Substitutions in a minibinder against a PTS EIIA type-4 domain

The surface this binder covers is formed by helices of the target, an adjoining loop and a histidine from a strand. It offers tyrosine rings and aliphatic side chains for packing, interspersed with polar groups that can form hydrogen bonds or a salt bridge. The target is a PTS EIIA type-4 domain-containing protein from Bacilli, and the sequence here may be a single domain of it.

Target sequence: MIGMQIISHGELSQGIVHSLQMIIGETQQMAFDTLAENEEVDSFLQKILDQSRKLDRGHGVLVFVDMFGATPYNCAYYNSQFFDPNHYQIVAGFNLPLVIEAIMQREQMSLSQLVAHLRQAAIDTIVFQDKYE

Starting minibinder, 65 residues: MTPRERALAYFRRFVEAVEASMRDPGEIPALRDLLREIDAFNAANPGAPLPELPLAAARNRFGIP

Predicted starting complex, target first:
Amino acid sequence: MIGMQIISHGELSQGIVHSLQMIIGETQQMAFDTLAENEEVDSFLQKILDQSRKLDRGHGVLVFVDMFGATPYNCAYYNSQFFDPNHYQIVAGFNLPLVIEAIMQREQMSLSQLVAHLRQAAIDTIVFQDKYE
Amino acid sequence: MTPRERALAYFRRFVEAVEASMRDPGEIPALRDLLREIDAFNAANPGAPLPELPLAAARNRFGIP
Repeated sequence: MIGMQIISHGELSQGIVHSLQMIIGETQQMAFDTLAENEEVDSFLQKILDQSRKLDRGHGVLVFVDMFGATPYNCAYYNSQFFDPNHYQIVAGFNLPLVIEAIMQREQMSLSQLVAHLRQAAIDTIVFQDKYE
Repeated sequence: MTPRERALAYFRRFVEAVEASMRDPGEIPALRDLLREIDAFNAANPGAPLPELPLAAARNRFGIP
């Protein structure tokens, strides 16, 4: 199945994985990585690359990062050069329902199909309650 | 310095400049100057440019043309 990697400044990614496990139980082929305040860029870059490689078991890896254009994104983007495009895709920005949707669908789709699906599903992961609803 | 070592050095500077600019808008001119330096390097080295850096994302985030 497609591997999943969730990367953030600080403990956001760890918190998402913890909350997800409370809802759907223990999950396989998924990991979080955190950027610490004083972590060296080269060390972080290698750490997340090694993790991406472990998570790709033949169907690629989907990499969630917390913010477009910030350090987790930039490092994931830099590391993308070491994978075939069919084996490595980045989604910048995530929430709990988006990550759950990815887990629930990853066994039924290719990596490119999963990304296309999440692009369409993302708008519905944040709901503004109207007083008439 | 090898091309790989040069590429990584530019990448380090880029990441640090982006983080500095997120913390302090006063650091954005330094990021802009770095982006110009990277573009100039690639223009001067068309046969061995730096690996693709996510420059468009940084320009978009900070309003740099």

All structures and effects on binding described here are computed, and none is measured.

In the starting model, helix 1 of the binder lays L8, F11, R12, F14, V15, E19 and M22 along the target. Helix 3 places E52 and P54 against target Y77, and A57 and R61 against target F68 in the loop. Each candidate is made from the baseline, the best design so far, and compared with it. Its substitutions carry forward only if it becomes the new baseline.

P54Y with A57V, both in helix 3, is predicted to impair binding. In the baseline, P54 rests on target N74 and Y77, and A57 on target F68. Both replacements are larger and may crowd the helix away from the surface, but the candidate has no reliable bound model in which to check this.

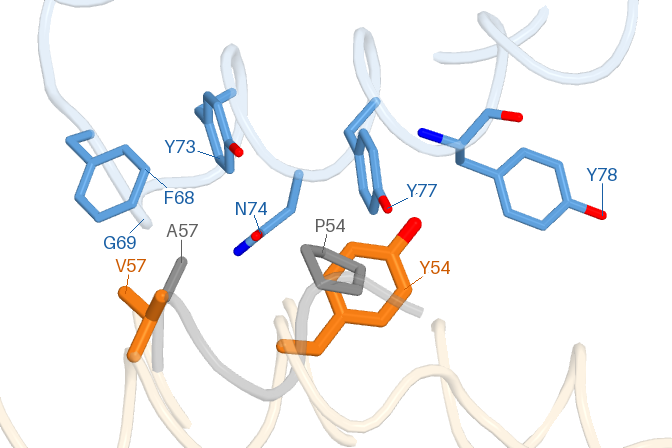
P54Y and A57V near target F68, N74 and Y77, with old side chains in gray, new ones in orange and target residues in blue. In every panel, a dashed line is a polar contact in that particular model; the discussion ignores those that don't recur across predictions.

L8F, E19K and R61K together are predicted to be very harmful. Binder L8 ordinarily lies against target Y78, E19 hydrogen bonds to target H9 and T71, and R61 to the backbone of target F68. The new contacts are uncertain. Lysine cannot accept hydrogen bonds as glutamate does, which makes E19K a plausible cause, though the other changes may contribute.

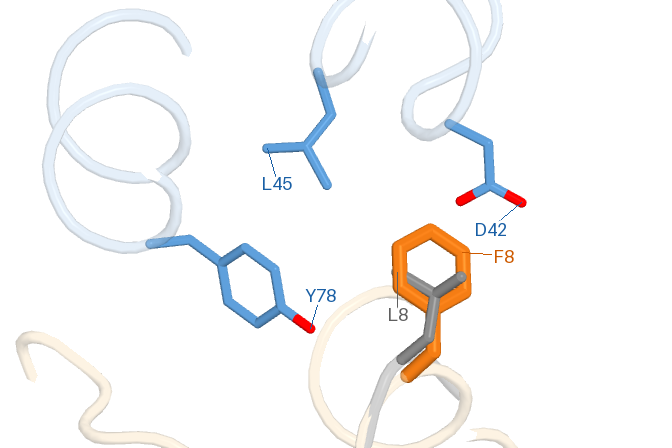
L8F, overlaid on the baseline pose, beside target D42, L45 and Y78.

Combining L8N, E19T and L53F is predicted to impair binding severely. No dependable pose emerges. Asparagine is a polar substitute for the leucine on target Y78, and threonine is probably too short to reproduce the glutamate's bonds to target H9 and T71. Binder L53, in helix 3, only grazes target Y77 and Y78, and the effect of a ring there is unclear.

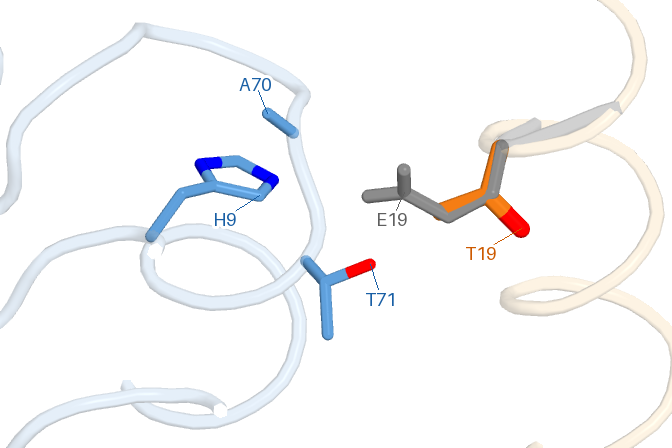
E19T, overlaid on the baseline pose, with target H9, A70 and T71.

For F14V with E19W, the prediction is a large loss of binding. Both sit in helix 1, where F14 touches target N74 and E19 bonds to the side chain and backbone of target T71. Valine shortens the reach of one position, while tryptophan puts a bulky ring in place of a carboxylate at the other. Either could explain why the binder is no longer placed with confidence.

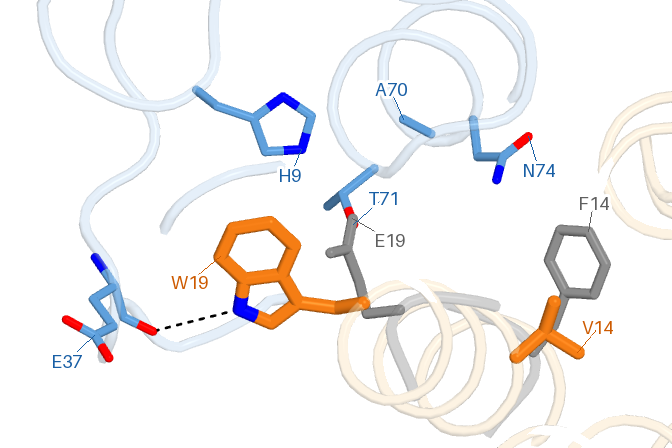
E19W and F14V among target H9, E37, A70, T71 and N74.

The candidate carrying F11Y, R12K and M22Y is predicted to bind far more weakly. In the baseline, F11 nestles among target V41, L45, N74, C75 and Y78, R12 forms a salt bridge with target D42, and M22 covers target M67 and A70. Lysine keeps the charge, but a hydroxyl at position 11 may be costly to bury, and a ring at 22 is less adaptable than methionine. Without a settled pose, these remain inferences.

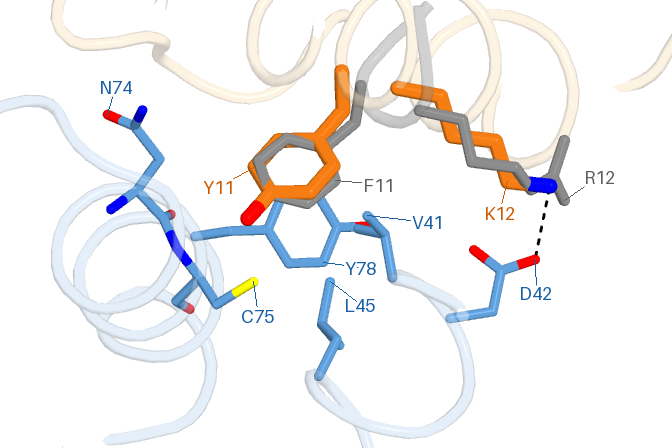
F11Y and R12K with target V41, D42, L45, N74, C75 and Y78.

F11L with P54W is predicted to be very harmful. Leucine stays hydrophobic but probably fills less of the pocket between target V41 and Y78, while tryptophan needs much more room than proline against target N74 and Y77. The binder's placement is unresolved, and the two effects cannot be separated.

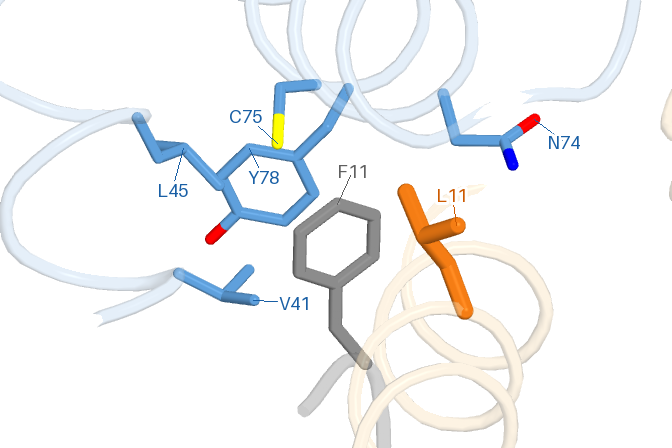
F11L amid target V41, L45, N74, C75 and Y78.

At the same positions, F11V with P54K is predicted to impair binding greatly. Valine is shorter still and a poorer helix former, so it may leave the phenylalanine's pocket largely empty. Lysine brings a flexible, charged chain to where proline meets target N74 and Y77. No trustworthy complex is available to show which matters more.

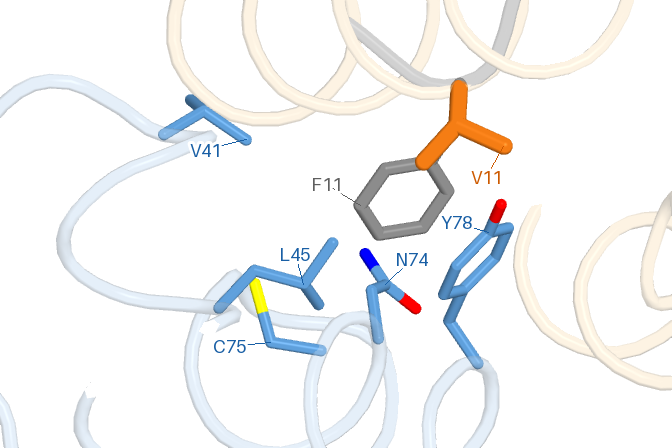
F11V, overlaid on the baseline pose, amid target V41, L45, N74, C75 and Y78.

V18E with P54I is predicted to be harmless, leaving binding about the same. Binder V18, in helix 1, only brushes target G69 and N74, whereas E18 hydrogen bonds to N74. I54 retains the proline's contacts with target N74 and Y77. Elsewhere, binder P51 and L53 settle onto target Y77, and binder F14 loses its packing with target N74. Position 54 can evidently hold something other than proline, at least in this pairing, but the starting design remains the baseline.

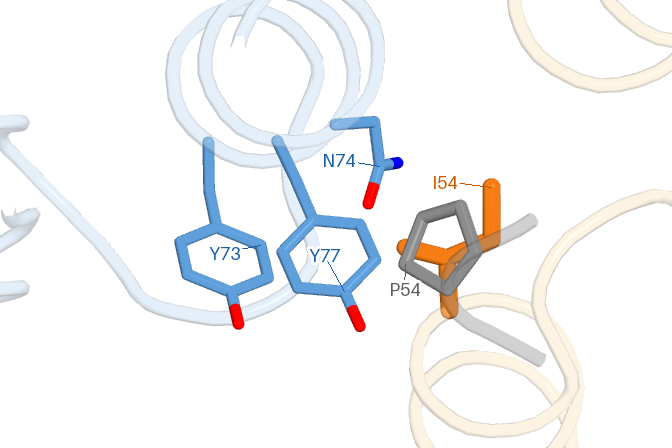
P54I next to target Y73, N74 and Y77.

P54G with R61H is predicted to be harmful. Glycine removes the ring that lies on target N74 and Y77 and may loosen helix 3. Histidine may fall short of the target F68 backbone that arginine reaches. Both explanations rest on the old contacts, since the new arrangement is uncertain.

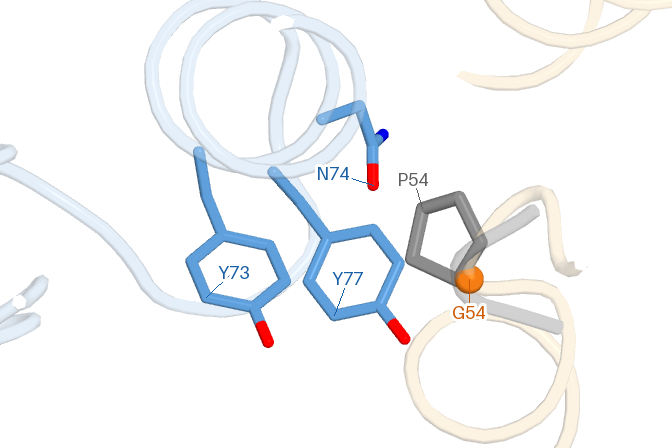
P54G next to target Y73, N74 and Y77.

R12N, L53I and R61H are together predicted to impair binding. Neutral asparagine cannot keep the salt bridge to target D42, and histidine again puts the bond to the target F68 backbone at risk. Binder L53 has little contact to lose. Weaker polar anchoring is a reasonable reading, although no firm pose confirms it.

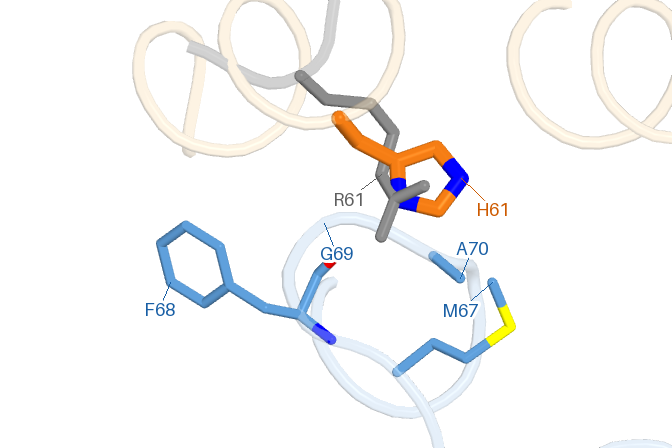
R61H beside target M67, F68, G69 and A70.

With E19F, P54Q and A57V, binding is predicted to fall sharply. Phenylalanine has no side-chain group to hydrogen bond with target H9 or T71, and the other substitutions alter small residues facing target Y77 and F68. The candidate finds no convincing position on the target. Lysine, threonine, tryptophan and phenylalanine at binder position 19 all accompany large losses, which suggests a need for the carboxylate, though none is tested alone.

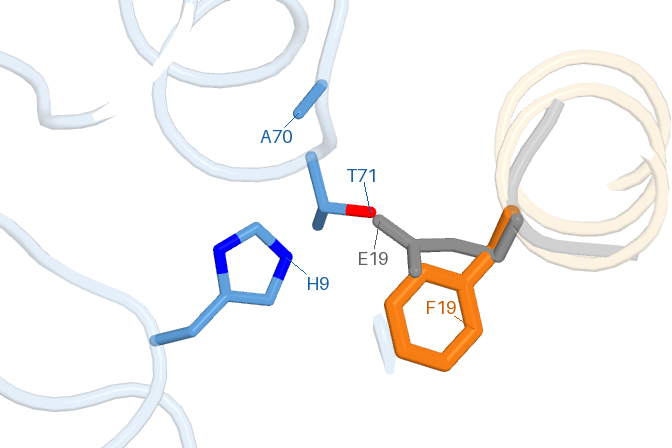
E19F, overlaid on the baseline pose, with target H9, A70 and T71.

L8G with E16I is predicted to improve binding greatly. Glycine gives up the leucine's contact with target Y78. Two turns along helix 1, E16 has no stable partner, but I16 packs against target V41. Binder P51 and L53 also gain contact with target Y77, while binder F14 eases off target N74. The gain may come from the new hydrophobic contact, or from removing a negative charge in the neighborhood of target D42, but neither substitution is isolated. Both carry forward in the new baseline.

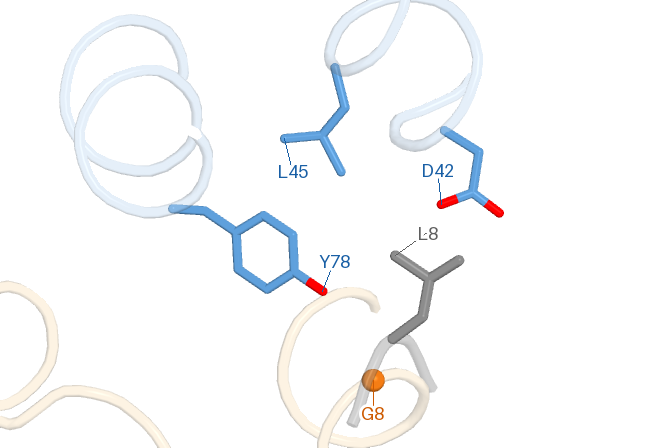
L8G beside target D42, L45 and Y78.

V18S with L53P is predicted to be helpful. Serine, like valine, only skims target G69 and N74, and proline keeps the leucine's contact with target Y77. Binder V15 gains packing on target C75, while E19 loses packing on target T71 but keeps its hydrogen bonds. These shifts do not clearly explain the gain. Proline near the start of helix 3 might steady the local backbone. This candidate becomes the baseline.

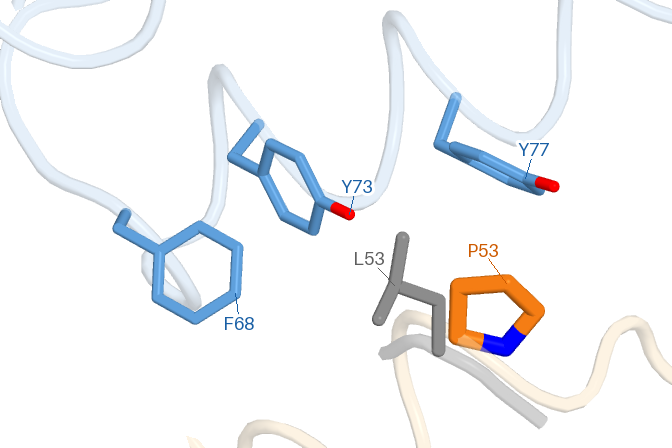
L53P with target F68, Y73 and Y77.

F11W with P53M is predicted to impair binding severely. Tryptophan still touches target N74 and Y78 but loses the phenylalanine's contacts with target L45 and C75. Methionine remains on target Y77. Packing also disappears between binder R12 and target V41, binder V15 and target C75, and binder P54 and target N74. This pattern suggests that the larger ring seats poorly and props the interface open, although losing the proline may add to the cost.

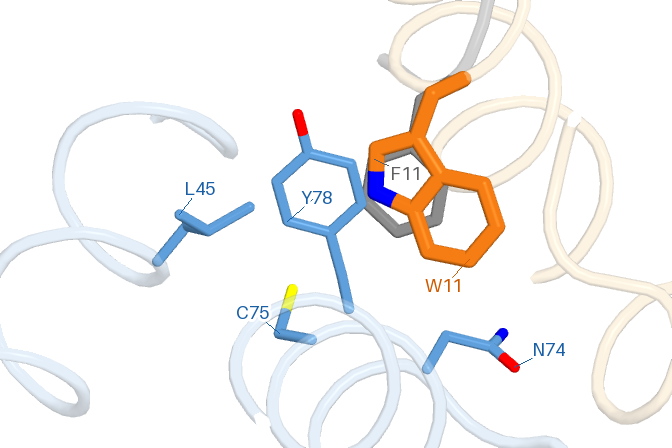
F11W amid target L45, N74, C75 and Y78.

A7K, G8L and S18V together are predicted to improve binding. Neither A7 nor G8 has a lasting contact in the baseline. Now K7 lies along target Y78 and hydrogen bonds to target Q81, and the restored L8 also meets Y78. V18 stays marginal, binder E19 regains its packing on target T71, and binder V15 loses its packing on target C75. Lysine plausibly suits this edge because its carbon chain can cover a ring while its amine reaches an amide, but the leucine may share the credit. All three substitutions enter the baseline.

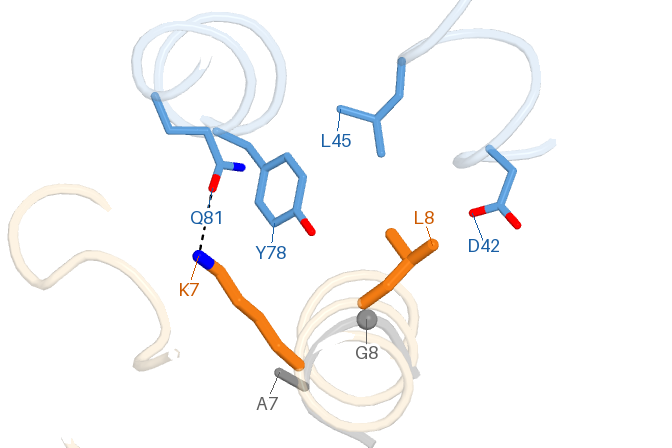
A7K and G8L with target D42, L45, Y78 and Q81.

The set L8Y, R12H and V15R is predicted to be very harmful. In the baseline, L8 touches target Y78, R12 lies on target V41 and pairs with target D42, and V15 fits against target V41 and T71. Histidine is short and mostly neutral, so it probably loses the salt bridge, and arginine may be too large and polar for the valine's site. The modelled placement is too doubtful to show what any of the new side chains does.

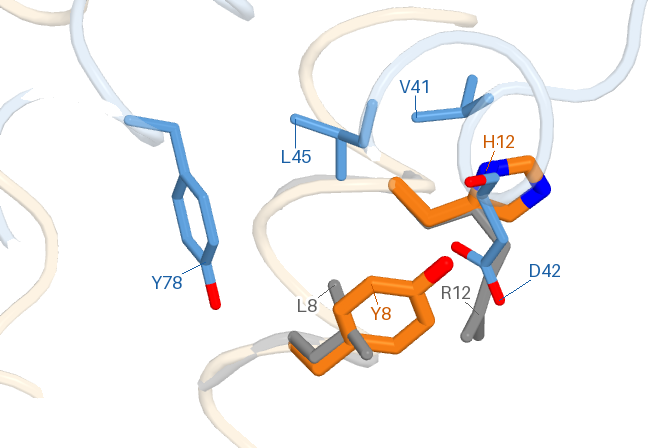
L8Y and R12H, overlaid on the baseline pose, with target V41, D42, L45 and Y78.

F14Y with R61Y is predicted to weaken binding greatly. Binder position 14 hardly reaches target N74 with either ring. Y61 rests against target M67 in place of the arginine's hydrogen bond to the target F68 backbone, and binder P54 loses its packing with target N74. The new packing appears to be a poor exchange for that bond, though the hydroxyl at position 14 could also disturb the binder itself.

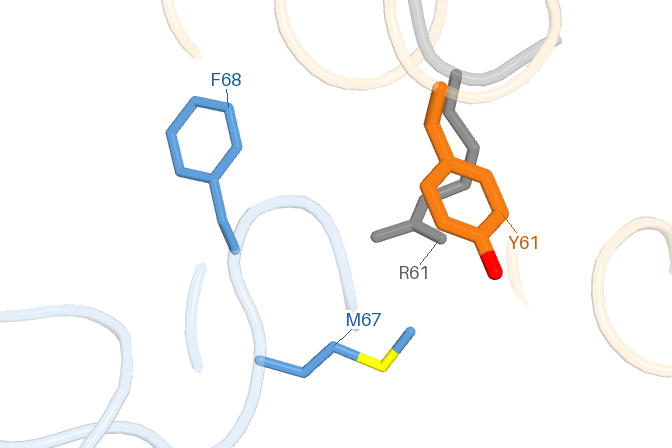
R61Y beside target M67 and F68.

F11K, M22L and P53T are jointly predicted to impair binding severely. Lysine would bring a charge into the largely nonpolar pocket lined by target V41, L45, C75 and Y78. Leucine changes the shape presented to target M67 and A70, and threonine replaces the proline on target Y77. There is no credible bound model, but the result fits the large losses in the other candidates that replace F11.

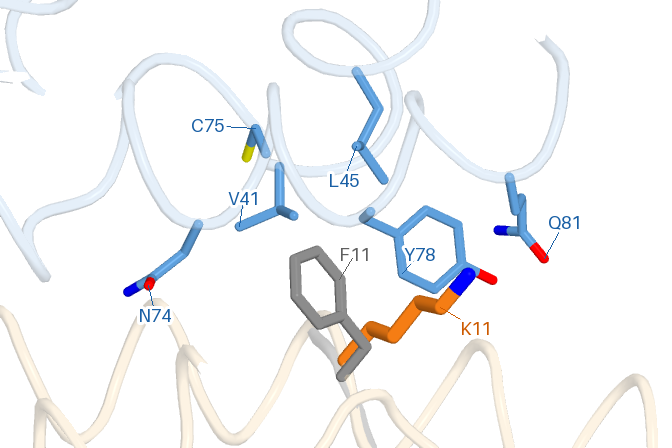
F11K, overlaid on the baseline pose, amid target V41, L45, N74, C75 and Y78.

The best design overall is the baseline produced by A7K, G8L and S18V. Since positions 8 and 18 return to their original residues, it differs from the start only by A7K, E16I and L53P. It is predicted to bind far better than the start, and its interface is modelled with confidence.

Final sequence: MTPRERKLAYFRRFVIAVEASMRDPGEIPALRDLLREIDAFNAANPGAPLPEPPLAAARNRFGIP

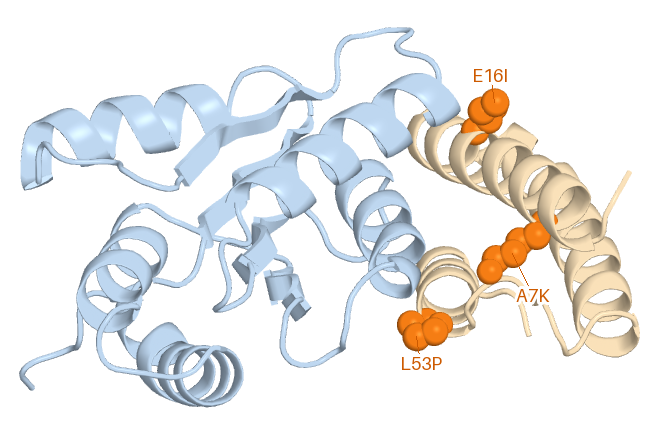
The whole final complex, with the target in pale blue, the binder in pale orange and side chains that differ from the start as orange spheres.

The predictions favor a binder whose first helix combines close hydrophobic fit with specific polar anchors. They favor phenylalanine at 11 for the pocket of target V41, L45, N74, C75 and Y78, and glutamate at 19 for target H9 and T71. Around these, binder R12 pairs with target D42, a compact V15 meets target V41 and T71, and M22 covers target M67 and A70. Lysine at 7 and leucine at 8 extend the interface over target Y78, with the lysine reaching target Q81. Isoleucine at 16 is worth keeping because it arrives with the largest predicted gain, although its contact with target V41 is not among those in the final model.

On the binder's other contact face, the predictions favor compact nonpolar residues, with P51, P53 and P54 on target Y77 and A57 on target F68, followed by arginine at 61 to reach the target loop's backbone. Binder position 18 appears permissive, and isoleucine at 54 is tolerated alongside E18. The predictions disfavor candidates that change the size or polarity of F11, remove the carboxylate at 19, replace either interface arginine, or put large side chains at 15 or 54. Because every candidate combines substitutions, these preferences are inferences, best supported at positions 11 and 19, where chemically varied replacements all accompany large predicted losses.